The starting design was an antibody Fv modelled against a bacterial cytoplasmic protein, with its heavy chain making most of the contacts.

Target sequence: MSQHWFEVKSNEGIVEVMLGWDTPLQWYHMCIDFSIHSSEDPLYTNLAEPDPYSVTLEYLQSVLERFEITDIEIKPGTTGLYEELLKDKQLNR

Starting design: VH: QVQLVQSGAEVKKPGASVKVSCKASGYNFTYYGMHWVRQAPGQGLEWMGYILPAIGVAKYNEKFKGKATMTSDTSASTAYMELSSLRSDDTAVYYCARDFMLYGMFPYWGQGTTVTVSS VL: DIVMTQSPSTLSASVGDRVTITCKASQSVDKQRAWYQQKPGKAPKLLISDVLGYKSGVPSRFSGSGSGTEFTLTISSLQPDDFATYFCQQFYSDPYTFGQGTKLEIK

Every structure and binding outcome here was computed, not measured. Numbering runs sequentially along each chain and follows no antibody scheme.

In CDR-H1, the backbone of heavy-chain N28 hydrogen-bonded to target D41, while heavy-chain Y31 lay across target D41, P42, T45 and A48. CDR-H2 covered target P24, L25, W27 and L47, and CDR-H3 reached the target's strand residues M18, H29 and C31. The light chain added contacts that included target M1, Q3 and W5.

The first candidate combined two heavy-chain mutations, Y to H at position 32 and I to V at position 55. Its predicted engagement with the target intensified. The tyrosine had only grazed the target, whereas histidine hydrogen-bonded to target D41. Valine kept the contact with target W27 and added P52. Either a polar partner for the aspartate or a better fit of the smaller side chain could explain the gain. This candidate became the template, the best design so far and the base for further mutations.

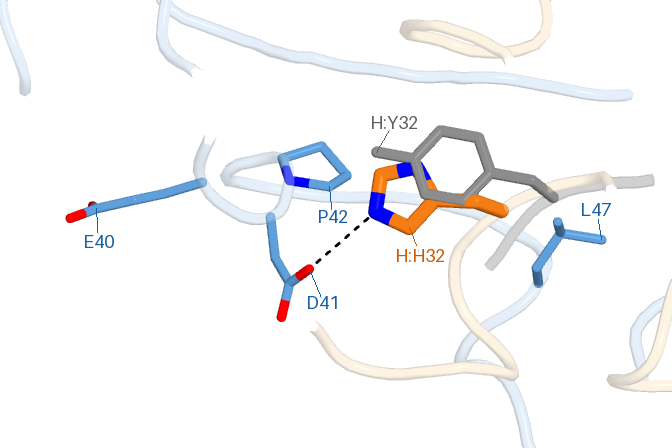
Heavy-chain Y to H at position 32, with the old side chain gray, the new one orange, and target E40, D41, P42 and L47 blue. Here and below, any dashes link polar atoms that lie close in one sampled model; the description keeps to bonds found in a majority of the models.

Heavy-chain K to S at position 59 basically left predicted binding as it was. Lysine had rested against target P24 and hydrogen-bonded to its backbone. Serine kept the contact without the bond, which suggested that this bond contributed little. The template kept its lysine.

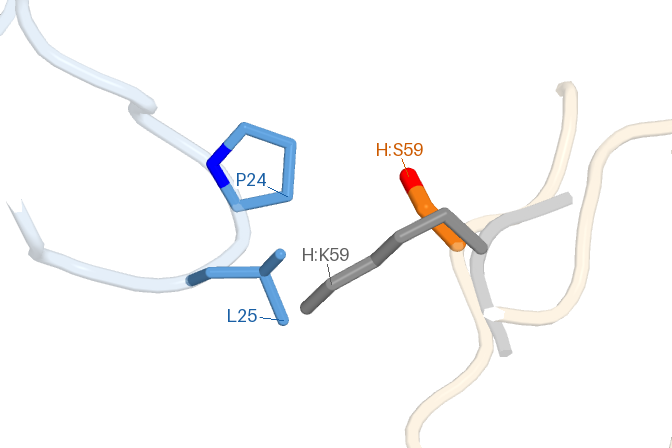
Heavy-chain K to S at position 59, with target P24 and L25.

The candidate with heavy-chain Y to L at position 103 was predicted to bind more avidly than the template. Tyrosine had leaned on target M18, while leucine fitted against target Q3, W5 and M18. Heavy-chain M101 and light-chain V51 also gained contact with target W5. A smaller, nonpolar side chain probably let these residues gather around the tryptophan. This candidate became the template.

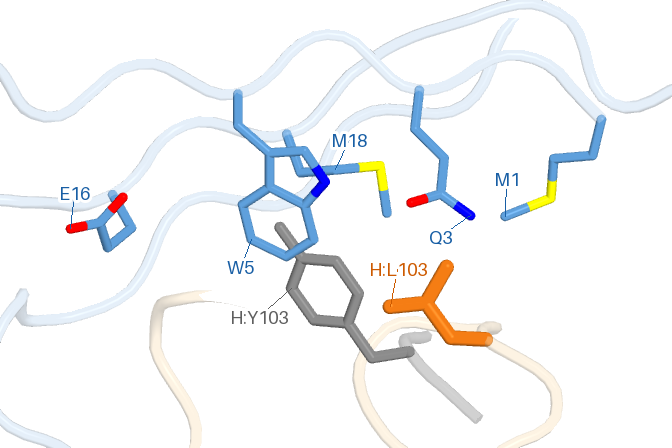
Heavy-chain Y to L at position 103, with target M1, Q3, W5, E16 and M18.

With heavy-chain L to F at position 52 and light-chain D to L at position 94, the modelled binder gripped the target far worse. Phenylalanine kept target L25 and L47 but lost W27, and the light-chain position gave up a faint contact with target P24. The binder shifted, and heavy-chain N28 and H32 lost their hydrogen bonds to target D41. The ring may have been too bulky, although neither mutation was tested alone. Both were dropped.

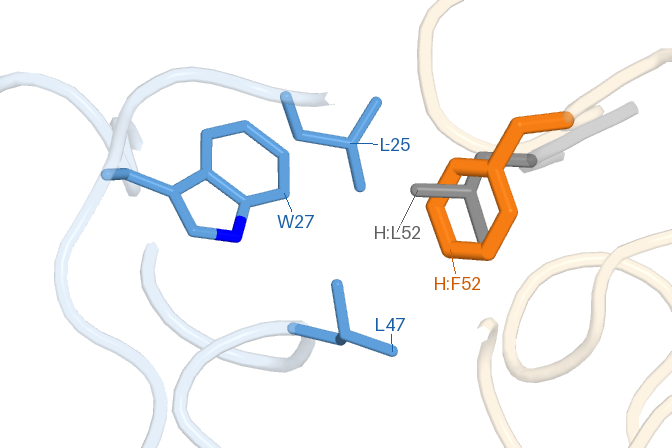
Heavy-chain L to F at position 52, with target L25, W27 and L47.

In the computed complex, the candidate with heavy-chain V to I at position 57 and L to I at position 103 bound less favorably than the template. Heavy-chain I57 drew closer to target L25 and Y53. Heavy-chain I103 kept target W5 and M18 and made a backbone hydrogen bond to Q3, but heavy-chain M101 lost target W5. Branching nearer the backbone may have disturbed that cluster, though the mixed contacts gave no clear cause. The template was retained.

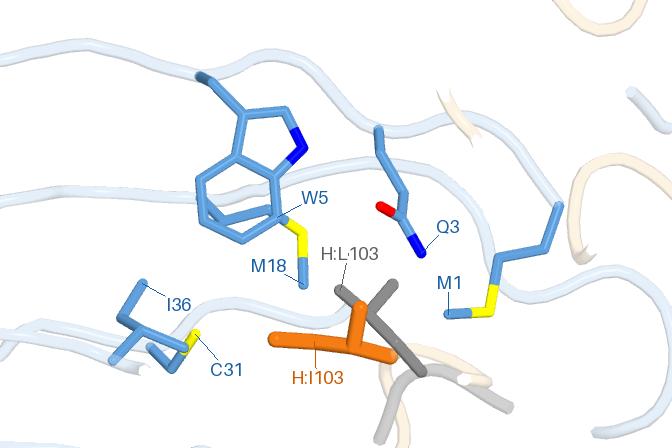
Heavy-chain L to I at position 103, with target Q3, W5, M18 and nearby residues.

After heavy-chain Y to N at position 31, predicted engagement remained steady. The ring had spread over target D41, P42, T45 and A48, whereas asparagine touched T45 and hydrogen-bonded to D41. The polar bond plausibly made up for the lost surface. The mutation was not carried forward.

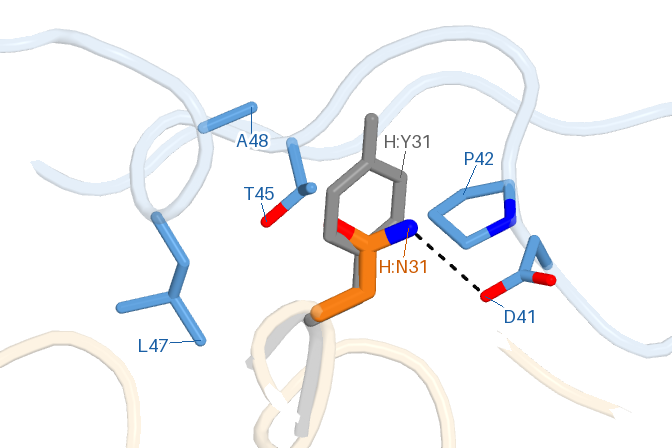
Heavy-chain Y to N at position 31, with target D41, P42, T45, L47 and A48.

Heavy-chain F to K at position 100, together with light-chain V to I at position 51, left computed binding essentially unchanged. Phenylalanine had held no consistent contact in the template. Lysine formed a salt bridge with target D33, lay against I36 and hydrogen-bonded to the backbone of S38, while isoleucine added target I36 to its contact with W5. Heavy-chain contacts with target E40 were lost, however, and this or the cost of stripping water from charged groups may have offset the gains. Neither mutation was kept.

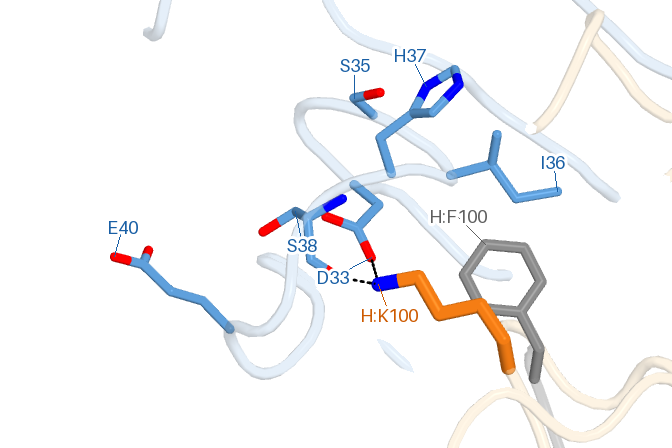
Heavy-chain F to K at position 100, with target D33, I36, S38 and nearby residues.

The candidate with heavy-chain Y to F at position 31 and light-chain Q to E at position 32 was expected to bind about as well as the template. Phenylalanine still covered target D41, T45 and A48, though not P42, and glutamate met target Q3 as glutamine had. The missing hydroxyl and added charge seemed tolerable together, and the template stayed the same.

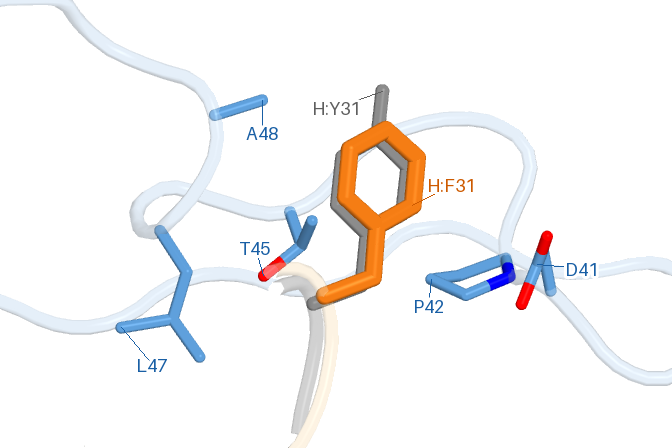
Heavy-chain Y to F at position 31, with target D41, P42, T45, L47 and A48.

With heavy-chain L to E at position 102, the binder's predicted grip was about the same. Both side chains rested against target L47. Glutamate has a short hydrocarbon stem, which may have preserved that contact while leaving the charge exposed to water. The template kept leucine.

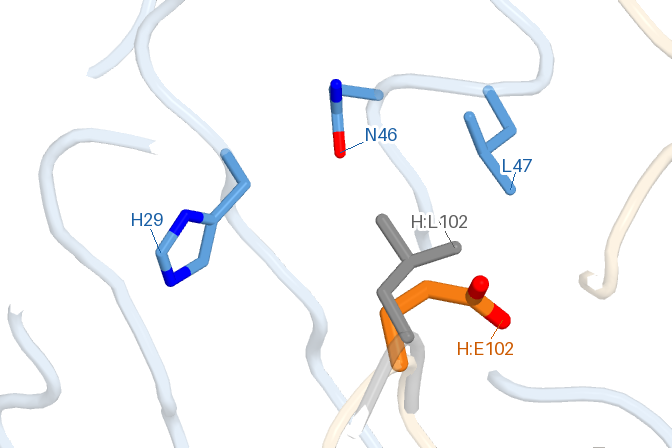
Heavy-chain L to E at position 102, with target H29, N46 and L47.

In the modelled complex, the candidate with light-chain Q to G at position 32 bound as favorably as the template. Removing the side chain ended its contact with target Q3, so that contact probably carried little weight. Glycine was not adopted.

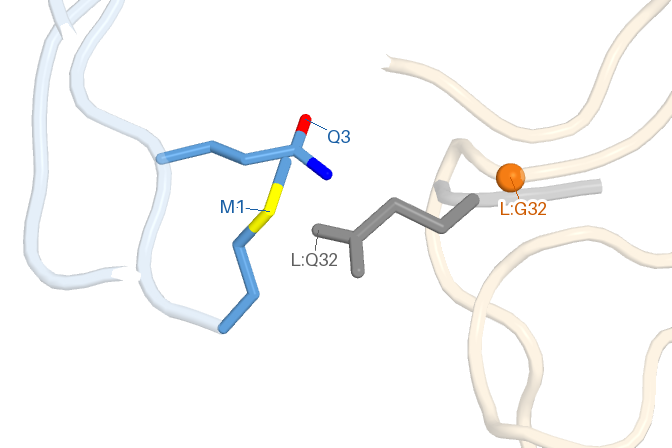
Light-chain Q to G at position 32, with target M1 and Q3.

For heavy-chain Y to I at position 108, computed engagement held steady. Tyrosine had pressed against target E40 and hydrogen-bonded to it, whereas isoleucine only brushed target S39. Either the link to E40 was dispensable or new contacts compensated, including a hydrogen bond from heavy-chain R98 to the backbone of target S39. The template was unchanged.

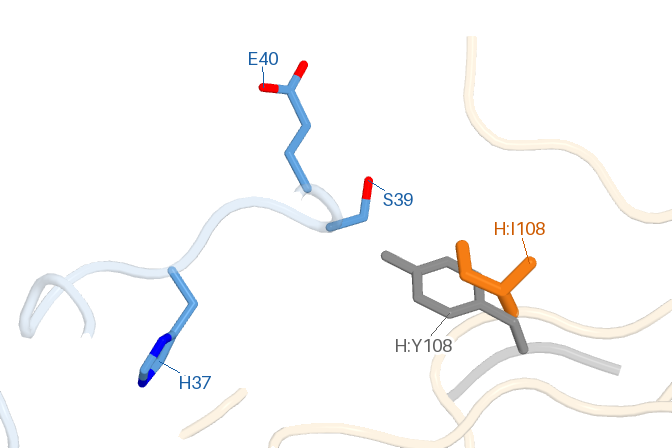
Heavy-chain Y to I at position 108, with target H37, S39 and E40.

What heavy-chain Y to I at position 50 did was reduce predicted binding. Tyrosine had only skimmed target P24 and L25, and isoleucine made no lasting contact. Hydrogen bonds from heavy-chain K59 and Y108 also disappeared, but each had been lost before without penalty, so the contacts did not readily explain the result. The ring may have supported neighboring binder loops, and it stayed in the template.

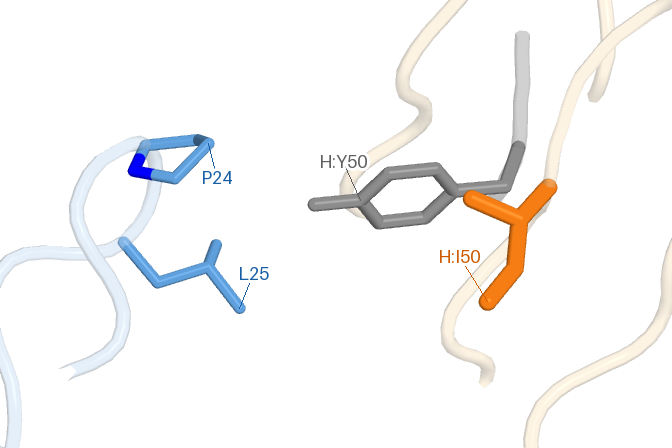
Heavy-chain Y to I at position 50, with target P24 and L25.

The candidate with heavy-chain N to T at position 28 and light-chain Q to N at position 32 was predicted to bind more avidly than the template. Threonine kept the backbone hydrogen bond to target D41 and added one through its hydroxyl, a good donor for a carboxylate. The shorter light-chain residue drew back from target Q3. The new bond seemed the likelier cause, but the mutations were not separated. Both entered the new template.

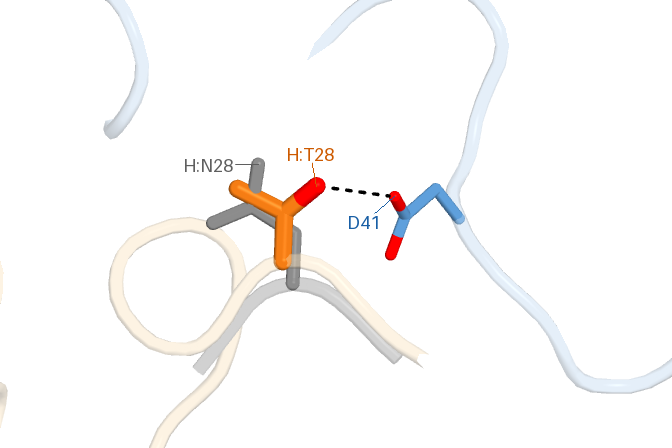
Heavy-chain N to T at position 28, with target D41.

With heavy-chain H to E at position 32, the modelled binder gripped the target worse. Histidine's hydrogen bond to target D41 was gone, and glutamate made only glancing contact with target L47. A negative charge was probably unwelcome beside the target's acidic E40 and D41. The template kept histidine.

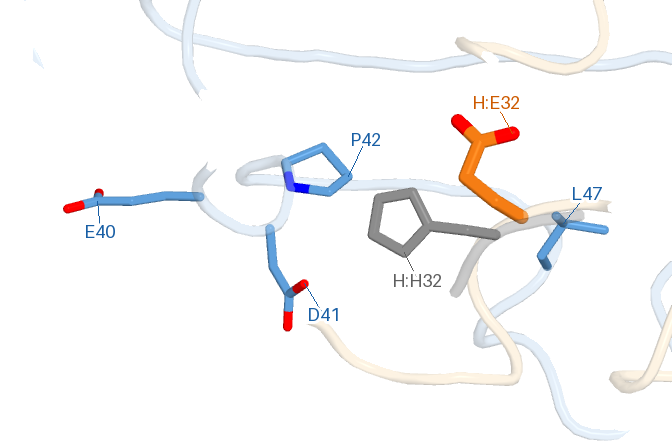
Heavy-chain H to E at position 32, with target E40, D41, P42 and L47.

In the predicted complex, the candidate with heavy-chain T to R at position 28 and F to L at position 100 bound as favorably as the template. Arginine preserved the backbone bond to target D41 and replaced the hydroxyl's bond with a salt bridge. Leucine settled against target I36, where phenylalanine had only grazed H37. The flexible arginine may have offered the aspartate no more than a short donor did. Neither mutation was carried forward.

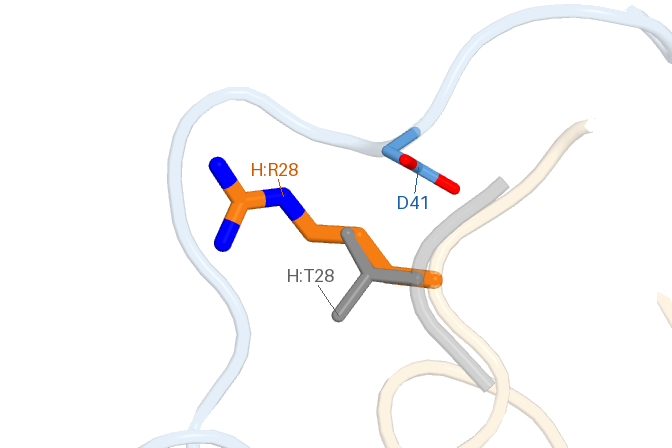
Heavy-chain T to R at position 28, with target D41.

After heavy-chain H to P at position 32 and Y to H at position 108, predicted engagement faded sharply. Proline lost the hydrogen bond to target D41 and scarcely reached target L47, while position 108 had little target contact before or after. Proline restricts the backbone and lacks an amide hydrogen, so it may also have strained CDR-H1, though its share of the loss was not isolated. Both mutations were discarded.

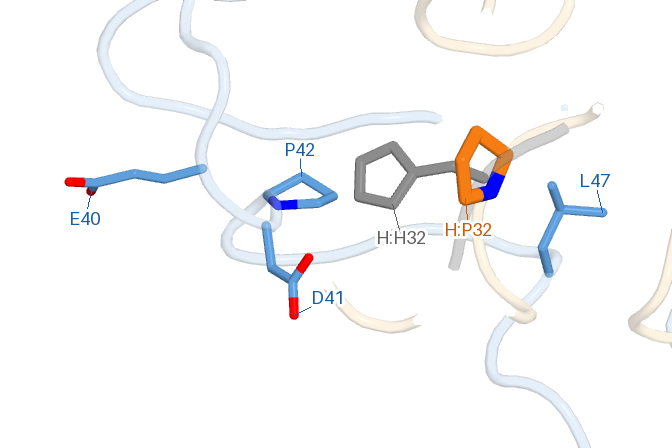
Heavy-chain H to P at position 32, with target E40, D41, P42 and L47.

Heavy-chain H to F at position 32, paired with Y to A at heavy-chain position 108, basically left predicted binding as it was. Phenylalanine lay against target D41 and P42 in place of histidine's hydrogen bond, and neither residue at position 108 made steady contact. Close packing by a ring could apparently stand in for the bond. The template was retained.

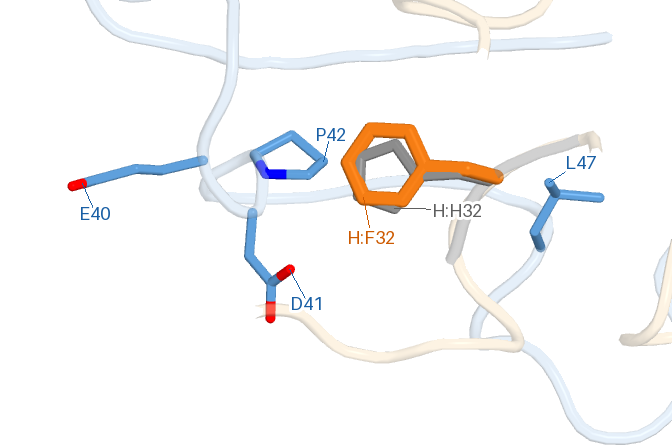
Heavy-chain H to F at position 32, with target E40, D41, P42 and L47.

The best design overall was the template carrying heavy-chain T28, H32, V55 and L103 with light-chain N32. It was predicted to bind far better than the starting design, and its interface was modelled with confidence.

Final design: VH: QVQLVQSGAEVKKPGASVKVSCKASGYTFTYHGMHWVRQAPGQGLEWMGYILPAVGVAKYNEKFKGKATMTSDTSASTAYMELSSLRSDDTAVYYCARDFMLLGMFPYWGQGTTVTVSS VL: DIVMTQSPSTLSASVGDRVTITCKASQSVDKNRAWYQQKPGKAPKLLISDVLGYKSGVPSRFSGSGSGTEFTLTISSLQPDDFATYFCQQFYSDPYTFGQGTKLEIK

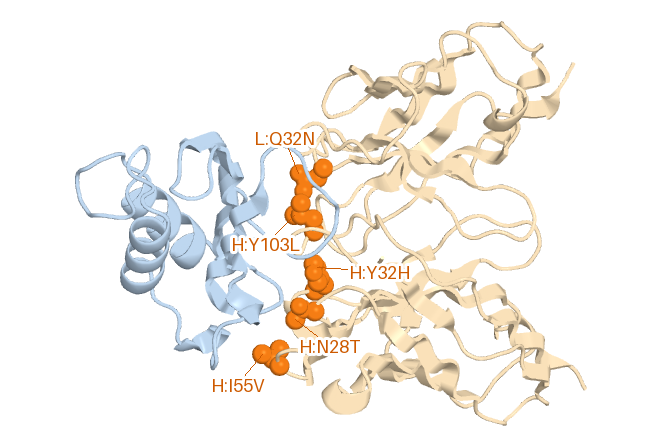
The whole final complex, with the target pale blue, the binder pale orange and side chains that differ from the start as orange spheres.

The predictions favored a binder that held three parts of this target. At the acidic loop around target D41, they favored a hydrogen-bond donor such as threonine or arginine at heavy-chain position 28, and a ring that engaged the loop, histidine or phenylalanine, at heavy-chain position 32. At target W5 and M18, they preferred leucine to tyrosine at heavy-chain position 103, supported by heavy-chain M101 and light-chain V51 and L52. Across target L25, W27, L47 and P52, they favored modest nonpolar side chains such as heavy-chain L52, A54 and V55, with tyrosine kept at heavy-chain position 50.

Heavy-chain positions 31, 59, 100, 102 and 108 and light-chain position 32 tolerated substitution, and extra contacts alone did not ensure better predicted binding. The predictions argued against glutamate at heavy-chain position 32 and isoleucine at heavy-chain position 50. On the less certain evidence of paired mutations, they also disfavored heavy-chain proline at position 32, phenylalanine at position 52, and isoleucine at positions 57 and 103 together.